Scientist: A leucine on one of the target's helices sits against several binder side chains at once. The target is a coenzyme Q-binding protein with a COQ10 START domain, and the binder is a 67-residue helical miniprotein.

Target: MLLFVRCVTMENAMPQISRTALVPYSAEQMYQLVNDVKSYPQFIPGCTGSRVLESGPTQMTAAVDVSKAGISKTFTTRNTLTSNQSILMHLVDGPFKKLMGGWKFTPLSADACRIEFHLDFEFTNKLIELAFGRIFKELASNMVQAFTTRAKEVYSVA

Starting binder: DSNLSEALRKMLEKMYNEMKEEFKKQFKKNPDVFRDMFPDAGDDEEIKRRMYAIIEEHMREVYEALQ

In silico complex, binder last:
Amino acid sequence: MLLFVRCVTMENAMPQISRTALVPYSAEQMYQLVNDVKSYPQFIPGCTGSRVLESGPTQMTAAVDVSKAGISKTFTTRNTLTSNQSILMHLVDGPFKKLMGGWKFTPLSADACRIEFHLDFEFTNKLIELAFGRIFKELASNMVQAFTTRAKEVYSVA
Amino acid sequence: DSNLSEALRKMLEKMYNEMKEEFKKQFKKNPDVFRDMFPDAGDDEEIKRRMYAIIEEHMREVYEALQ
Repeated sequence: MLLFVRCVTMENAMPQISRTALVPYSAEQMYQLVNDVKSYPQFIPGCTGSRVLESGPTQMTAAVDVSKAGISKTFTTRNTLTSNQSILMHLVDGPFKKLMGGWKFTPLSADACRIEFHLDFEFTNKLIELAFGRIFKELASNMVQAFTTRAKEVYSVA
Repeated sequence: DSNLSEALRKMLEKMYNEMKEEFKKQFKKNPDVFRDMFPDAGDDEEIKRRMYAIIEEHMREVYEALQ
């Protein structure tokens, strides 16, 4: 079983960023938090702005502004939404030759879930990578932690 | 060894010069890519200075990794 699980993971892709967490919040709670793109500048380090350009029950187009140390870039994704289960991201515009990935939310109980973030990307060229790459990789690598911390702020009010 | 150190230095100088020339080419072709990336630079000469500094820091990191 463990070998089969490892083989399936490697067969499904080797994304450049892959993060997983078990959280004491429902899949619905975490999905809603991640899908609330307008709130990102409040708690995601390096995110200085965001906007929803188009929204529907199964799709959303959103732009996110990333800035640190005088270096700024905006990227836009079209997200395919499966309510409370997944958010799949595809590049519309940004400093990438490709960008795709997203989130999965797997219920463990009524009050807990596993969240997974996977991202595969390639910058437009080496110069963009040198200037923006560390900033973007740091932001992407910390996304799961940022939402886990935010969930505590939003859902654990006493 | 000083012979290996000299070969490394020459390799890094070549890499540095190639990156600077590539930046000059891309900046001439599409300067707005870089203007948008450095919105608080104020002018193109500051953008160039910042990109050269980024390339220089990259070359320093490469040198340190080979030590």

Colleague: That is the target's Leu127. Nearby are its Ile128, Leu130 and Ala131, and a strand running from Ile71 to Lys73. All structures and binding changes here are computed, not measured.

Scientist: The first step is Phe23→Met + Asp36→Trp in the binder. Phe23 rests on the target's Leu127, and Asp36 grazes its Ser72.

Colleague: Predicted binding is much weaker, with no reliable placement of the binder. Losing the ring or adding bulk beside the strand could each be responsible.

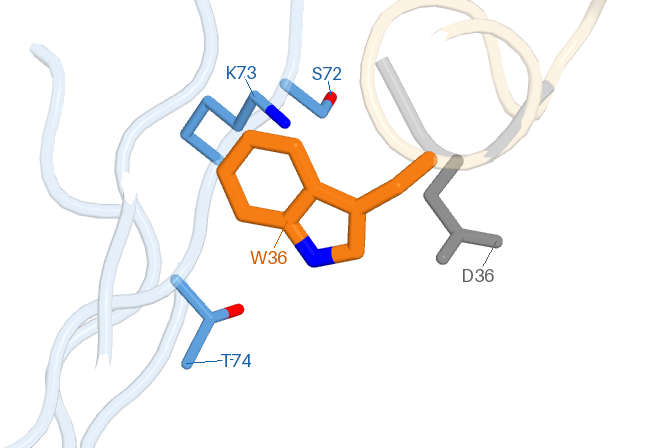
Asp36→Trp, overlaid on the earlier pose near Ser72, Lys73 and Thr74, with the old side chain gray, the new one orange and target residues blue. These views use one predicted model apiece and draw its polar contacts as dashes; the description keeps to bonds found in a majority of the models.

Scientist: What about Gln26→Phe + Arg50→Ser? Gln26 hydrogen-bonds to the target's Asn125 and touches Leu127, while Arg50 brushes its Gly70.

Colleague: The predicted effect is negative. Phe26 lies against Asn125 and Leu127, and Ser50 makes no lasting contact. The ring cannot replace the hydrogen bond, which may explain the loss.

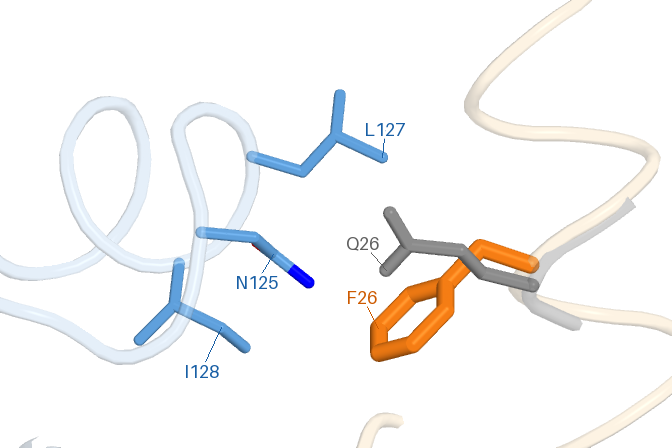
Gln26→Phe beside the target's Asn125, Leu127 and Ile128.

Scientist: And Val33→Phe + Met51→Phe? Val33, in the second helix, skims the target's Lys73 and Ile128. Met51, in the third, leans on Leu127.

Colleague: That is computed to be strongly unfavorable. Phe33 reaches Ile128 and Phe51 meets Leu127 and Ala131, but the binder's Met37 loses its packing on Lys73 and Ile128. One or both rings may crowd it.

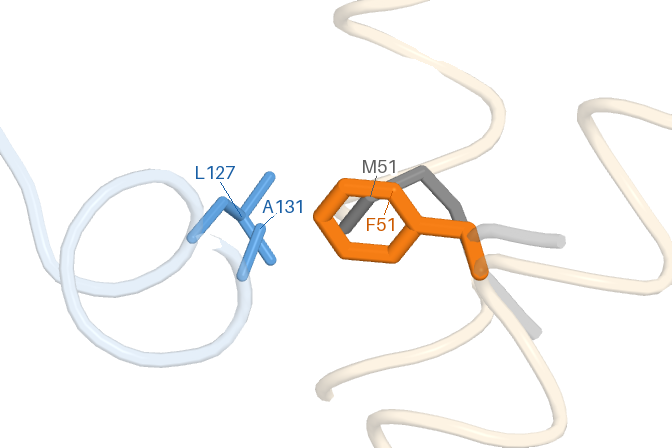
Met51→Phe with the target's Leu127 and Ala131.

Scientist: Take Met37→Ser + His58→Leu. Met37 nestles among the target's Ile71, Lys73, Ile128 and Ala131, and its backbone hydrogen-bonds to that of Ser72. His58 covers Leu130.

Colleague: Predicted binding is sharply reduced, and no convincing pose emerges. Serine is probably too short to span strand and helix, though the histidine edit may contribute.

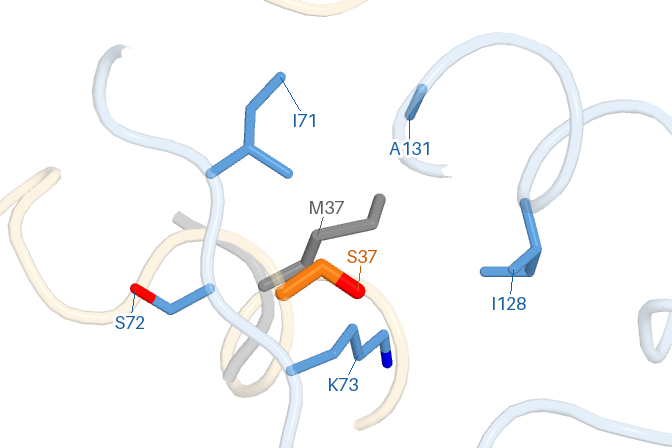
Met37→Ser, overlaid on the earlier pose among the target's Ile71, Ser72, Lys73, Ile128 and Ala131.

Scientist: How does Phe34→Gln + Met37→Gln fare? Phe34 only just reaches Leu127, and Met37 bridges strand and helix.

Colleague: It is predicted to be very harmful, again leaving the pose uncertain. Glutamine is about as long as methionine, but its amide likely suits these greasy surroundings poorly. Removing Phe34 could also loosen the binder's core.

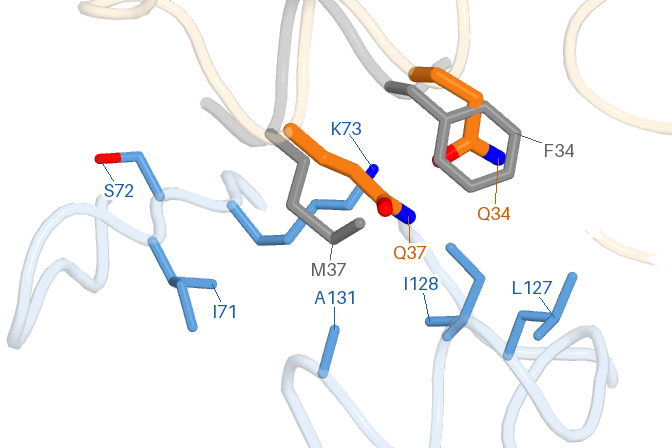
Phe34→Gln + Met37→Gln, overlaid on the earlier pose near the target's Ile71, Lys73, Leu127 and Ile128.

Scientist: Next is Met15→Glu + Met19→Leu, in the first helix. Met15 has no stable target contact, and Met19 lightly touches Lys126, Leu127 and Leu130.

Colleague: Predicted binding is improved, so both edits enter the parent sequence. Leu19 settles on Leu130, the binder's Glu22 now meets Leu127, and Glu15 has no steady partner. The less flexible leucine may fit the hydrophobic patch better, but the credit belongs to the pair.

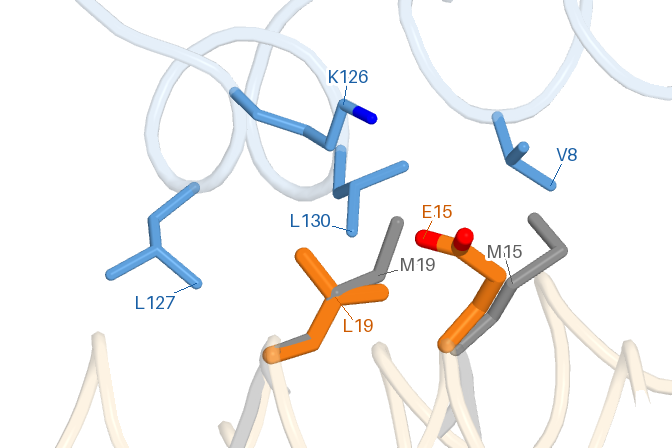
Met15→Glu + Met19→Leu near the target's Val8, Lys126, Leu127 and Leu130, with the old binder overlaid on the new pose.

Scientist: From that parent, what does Lys14→Glu + Gln26→Asp do? Lys14 has no regular contact with the target, and Gln26 holds Asn125 and Leu127.

Colleague: Predicted binding is weaker. Glu14 makes no contact either, and Asp26 keeps Leu127 but drops the hydrogen bond, perhaps because it is too short.

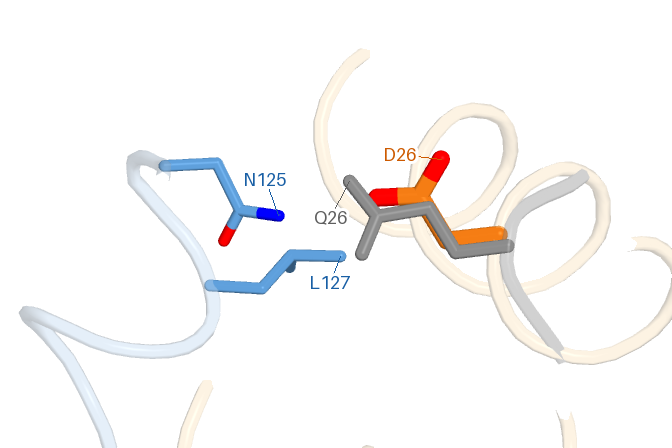
Gln26→Asp next to the target's Asn125 and Leu127.

Scientist: And Lys10→Glu + Gln26→Asp? Lys10 is also clear of the target, with Gln26 bonded to Asn125 as before.

Colleague: This too is computed to be unfavorable. Glu10 stays clear, and Asp26 again touches Leu127 without the bond. Seeing the same loss with different companion edits points toward position 26.

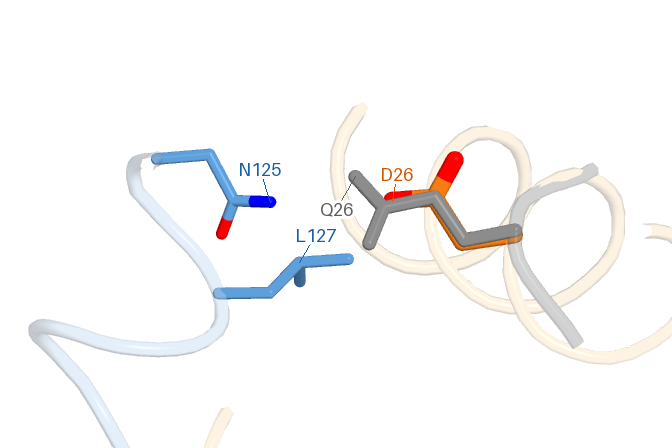
Gln26→Asp with the target's Asn125 and Leu127.

Scientist: Consider Met37→Asn + Leu66→Asn. Met37 sits between the target's strand and helix, while Leu66, near the binder's end, has no consistent contact.

Colleague: The predicted effect is strongly negative. The binder shifts, Asn37 merely skims Ile71, Lys73, Ile128 and Phe132, and Asn66 finds no partner. Phe34 gains Leu127, but Gln26 loses its bond to Asn125. A short polar side chain seems unable to anchor this spot.

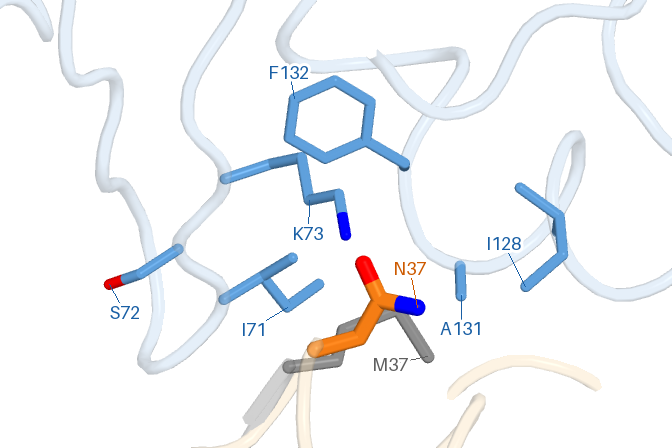
Met37→Asn among the target's Ile71, Ser72, Lys73, Ile128, Ala131 and Phe132.

Scientist: What of Leu8→Ile + Lys14→Glu? Neither original residue steadily touches the target.

Colleague: Predicted binding is essentially unchanged, and the parent sequence stays. Neither replacement engages the target. Since Glu14 appears tolerated, Asp26 is the likelier cause of their earlier joint loss.

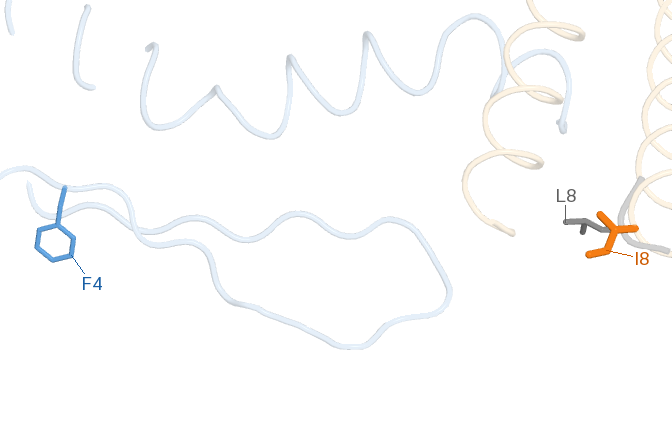
Leu8→Ile near the target's Phe4.

Scientist: Then Met37→Gln + Ile55→Met. Met37 has its packing and its backbone bond to Ser72, and Ile55 grazes Leu127 and Leu130.

Colleague: Predicted binding falls a long way. The pose moves, and Met55 still only grazes those leucines. Gln37 keeps the backbone bond and both touches and hydrogen-bonds to Lys73, but gives up Ile71, Ile128 and Ala131. A polar bond apparently cannot repay that hydrophobic packing.

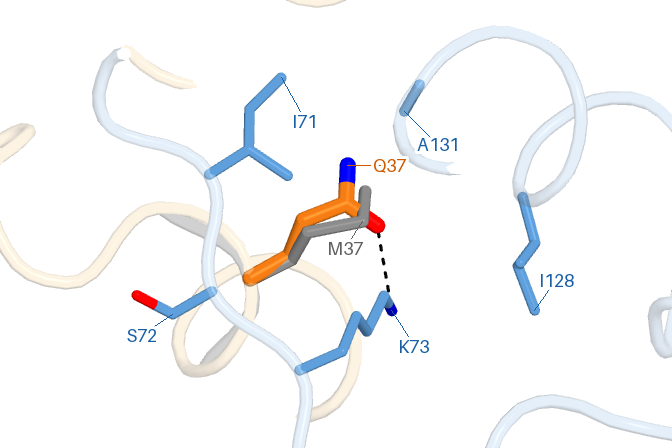
Met37→Gln among the target's Ile71, Ser72, Lys73, Ile128 and Ala131.

Scientist: How about Leu19→Lys + Ile55→Tyr? Leu19 lies on Leu130, and Ile55 is at the fringe of Leu127 and Leu130.

Colleague: The pair is predicted to be severely harmful, with no trustworthy pose. Lysine brings charge to a hydrophobic patch near the target's own Lys126, and tyrosine may be too bulky. Either could be the cause.

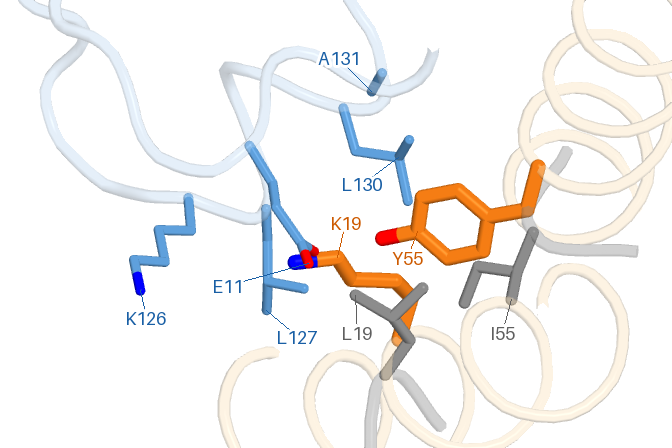
Leu19→Lys + Ile55→Tyr near the target's Glu11, Lys126, Leu127, Leu130 and Ala131.

Scientist: Now Val33→Phe + Phe34→Trp. Val33 has only glancing contact with Lys73 and Ile128, as Phe34 does with Leu127.

Colleague: Predicted binding is stronger, and both edits join the parent sequence. Phe33 presses on Ile128, and Trp34 covers Leu127 and Ile128. The binder's Met11, Met51 and Ile55 pick up the target's Leu2, Ala131 and Leu127 respectively, while Leu19 leaves Leu130 and Met37 leaves Ala131. The larger rings probably bury more hydrophobic surface. It also casts suspicion on Phe51 in the earlier step with Phe33.

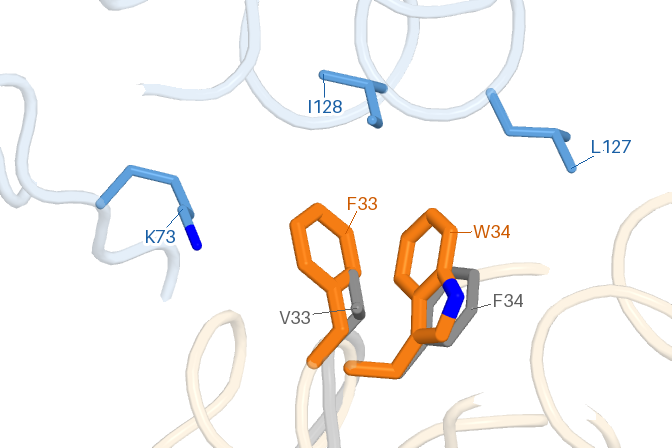
Val33→Phe + Phe34→Trp beside the target's Lys73, Leu127 and Ile128.

Scientist: On that background, what about Met51→Phe + Ile54→Asn? Met51 contacts Leu127 and Ala131, and Ile54 sits on Leu130 and Ala131.

Colleague: The predicted effect is negative and large. Phe51 keeps the same partners, but Asn54 hardly reaches its own. Ile55 loses Leu127, though Leu19 regains Leu130. Lost hydrophobic cover at 54 is a plausible cause, and a rigid ring at 51 may also fit badly.

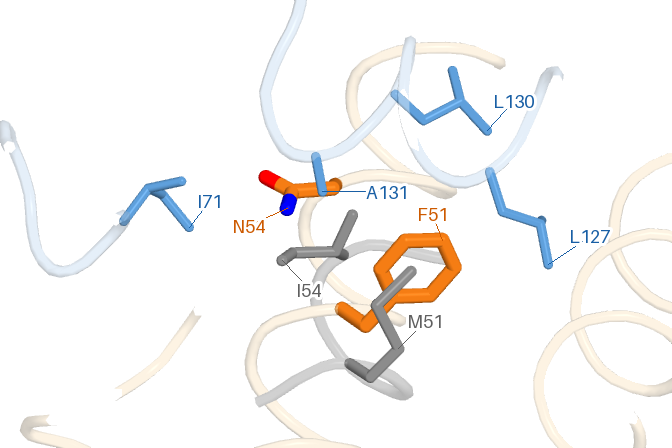
Met51→Phe + Ile54→Asn near the target's Ile71, Leu127, Leu130 and Ala131.

Scientist: And Phe23→His + Phe33→Ile? Phe23 lies against Leu127, and Phe33 against Ile128.

Colleague: That is predicted to be harmless, with no real gain, so the parent sequence stands. His23 still rests on Leu127, while Ile33 just brushes Lys73 and Ile128. Met37 recovers Ala131 and Met11 loses Leu2. Histidine's ring seems an adequate substitute, and Trp34 may matter more than Phe33, although no variant tests it alone.

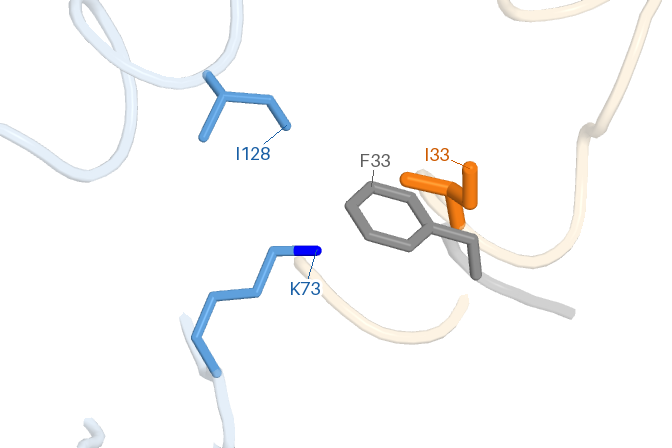
Phe33→Ile next to the target's Lys73 and Ile128.

Scientist: What happens with Leu12→Trp + Asp40→Leu? Leu12 has no settled target contact, and Asp40, in a loop, skims Gly70.

Colleague: Predicted binding stays about the same, and neither edit is kept. Trp12 finds no partner, Leu40 still skims Gly70, and the binder's Met11 loses the target's Met1. Hydrophobic bulk seems to add little at these margins.

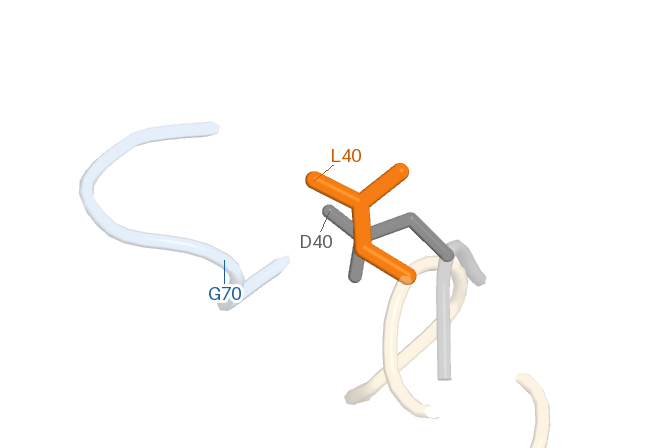
Asp40→Leu near the target's Gly70.

Scientist: Which design is best overall?

Colleague: The one with Met15→Glu + Met19→Leu + Val33→Phe + Phe34→Trp. Its predicted binding is much stronger than the starting binder's, and its interface is modelled with confidence.

Final binder: DSNLSEALRKMLEKEYNELKEEFKKQFKKNPDFWRDMFPDAGDDEEIKRRMYAIIEEHMREVYEALQ

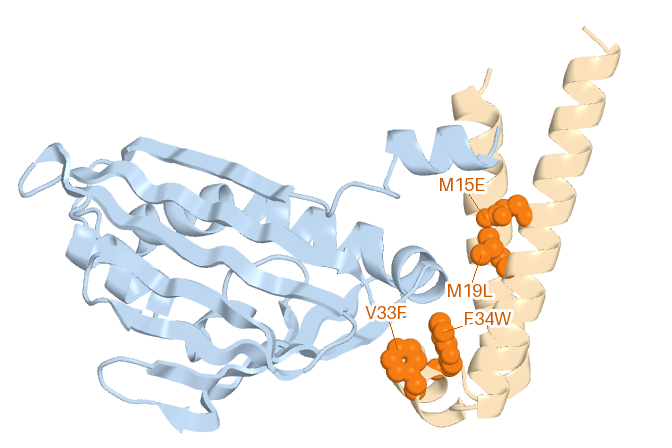
The final complex, with the target pale blue, the binder pale orange and side chains that differ from the start as orange spheres.

Scientist: So what does this target want from a binder?

Colleague: The predictions favor a hydrophobic cradle around its Leu127 and Ile128. The binder supplies Leu19, a ring at 23, Met51 and Ile55, with Trp34 alongside phenylalanine or isoleucine at 33. Ile54 and His58 cover the target's Leu130. Met37 provides a long nonpolar side chain against Ile71 and Lys73, plus a backbone bond to Ser72.

At the rim, they favor Gln26 for its hydrogen bond to Asn125. The final model also has salt bridges from the binder's Glu61 and Glu15 to the target's Arg134 and Arg6, respectively, though no step isolates their value.

The clearest things to avoid are polar side chains at 37 and the loss of glutamine at 26. Phenylalanine at 51, asparagine at 54, lysine at 19 and tyrosine at 55 are also suspect, with the caution that each appears only in paired edits.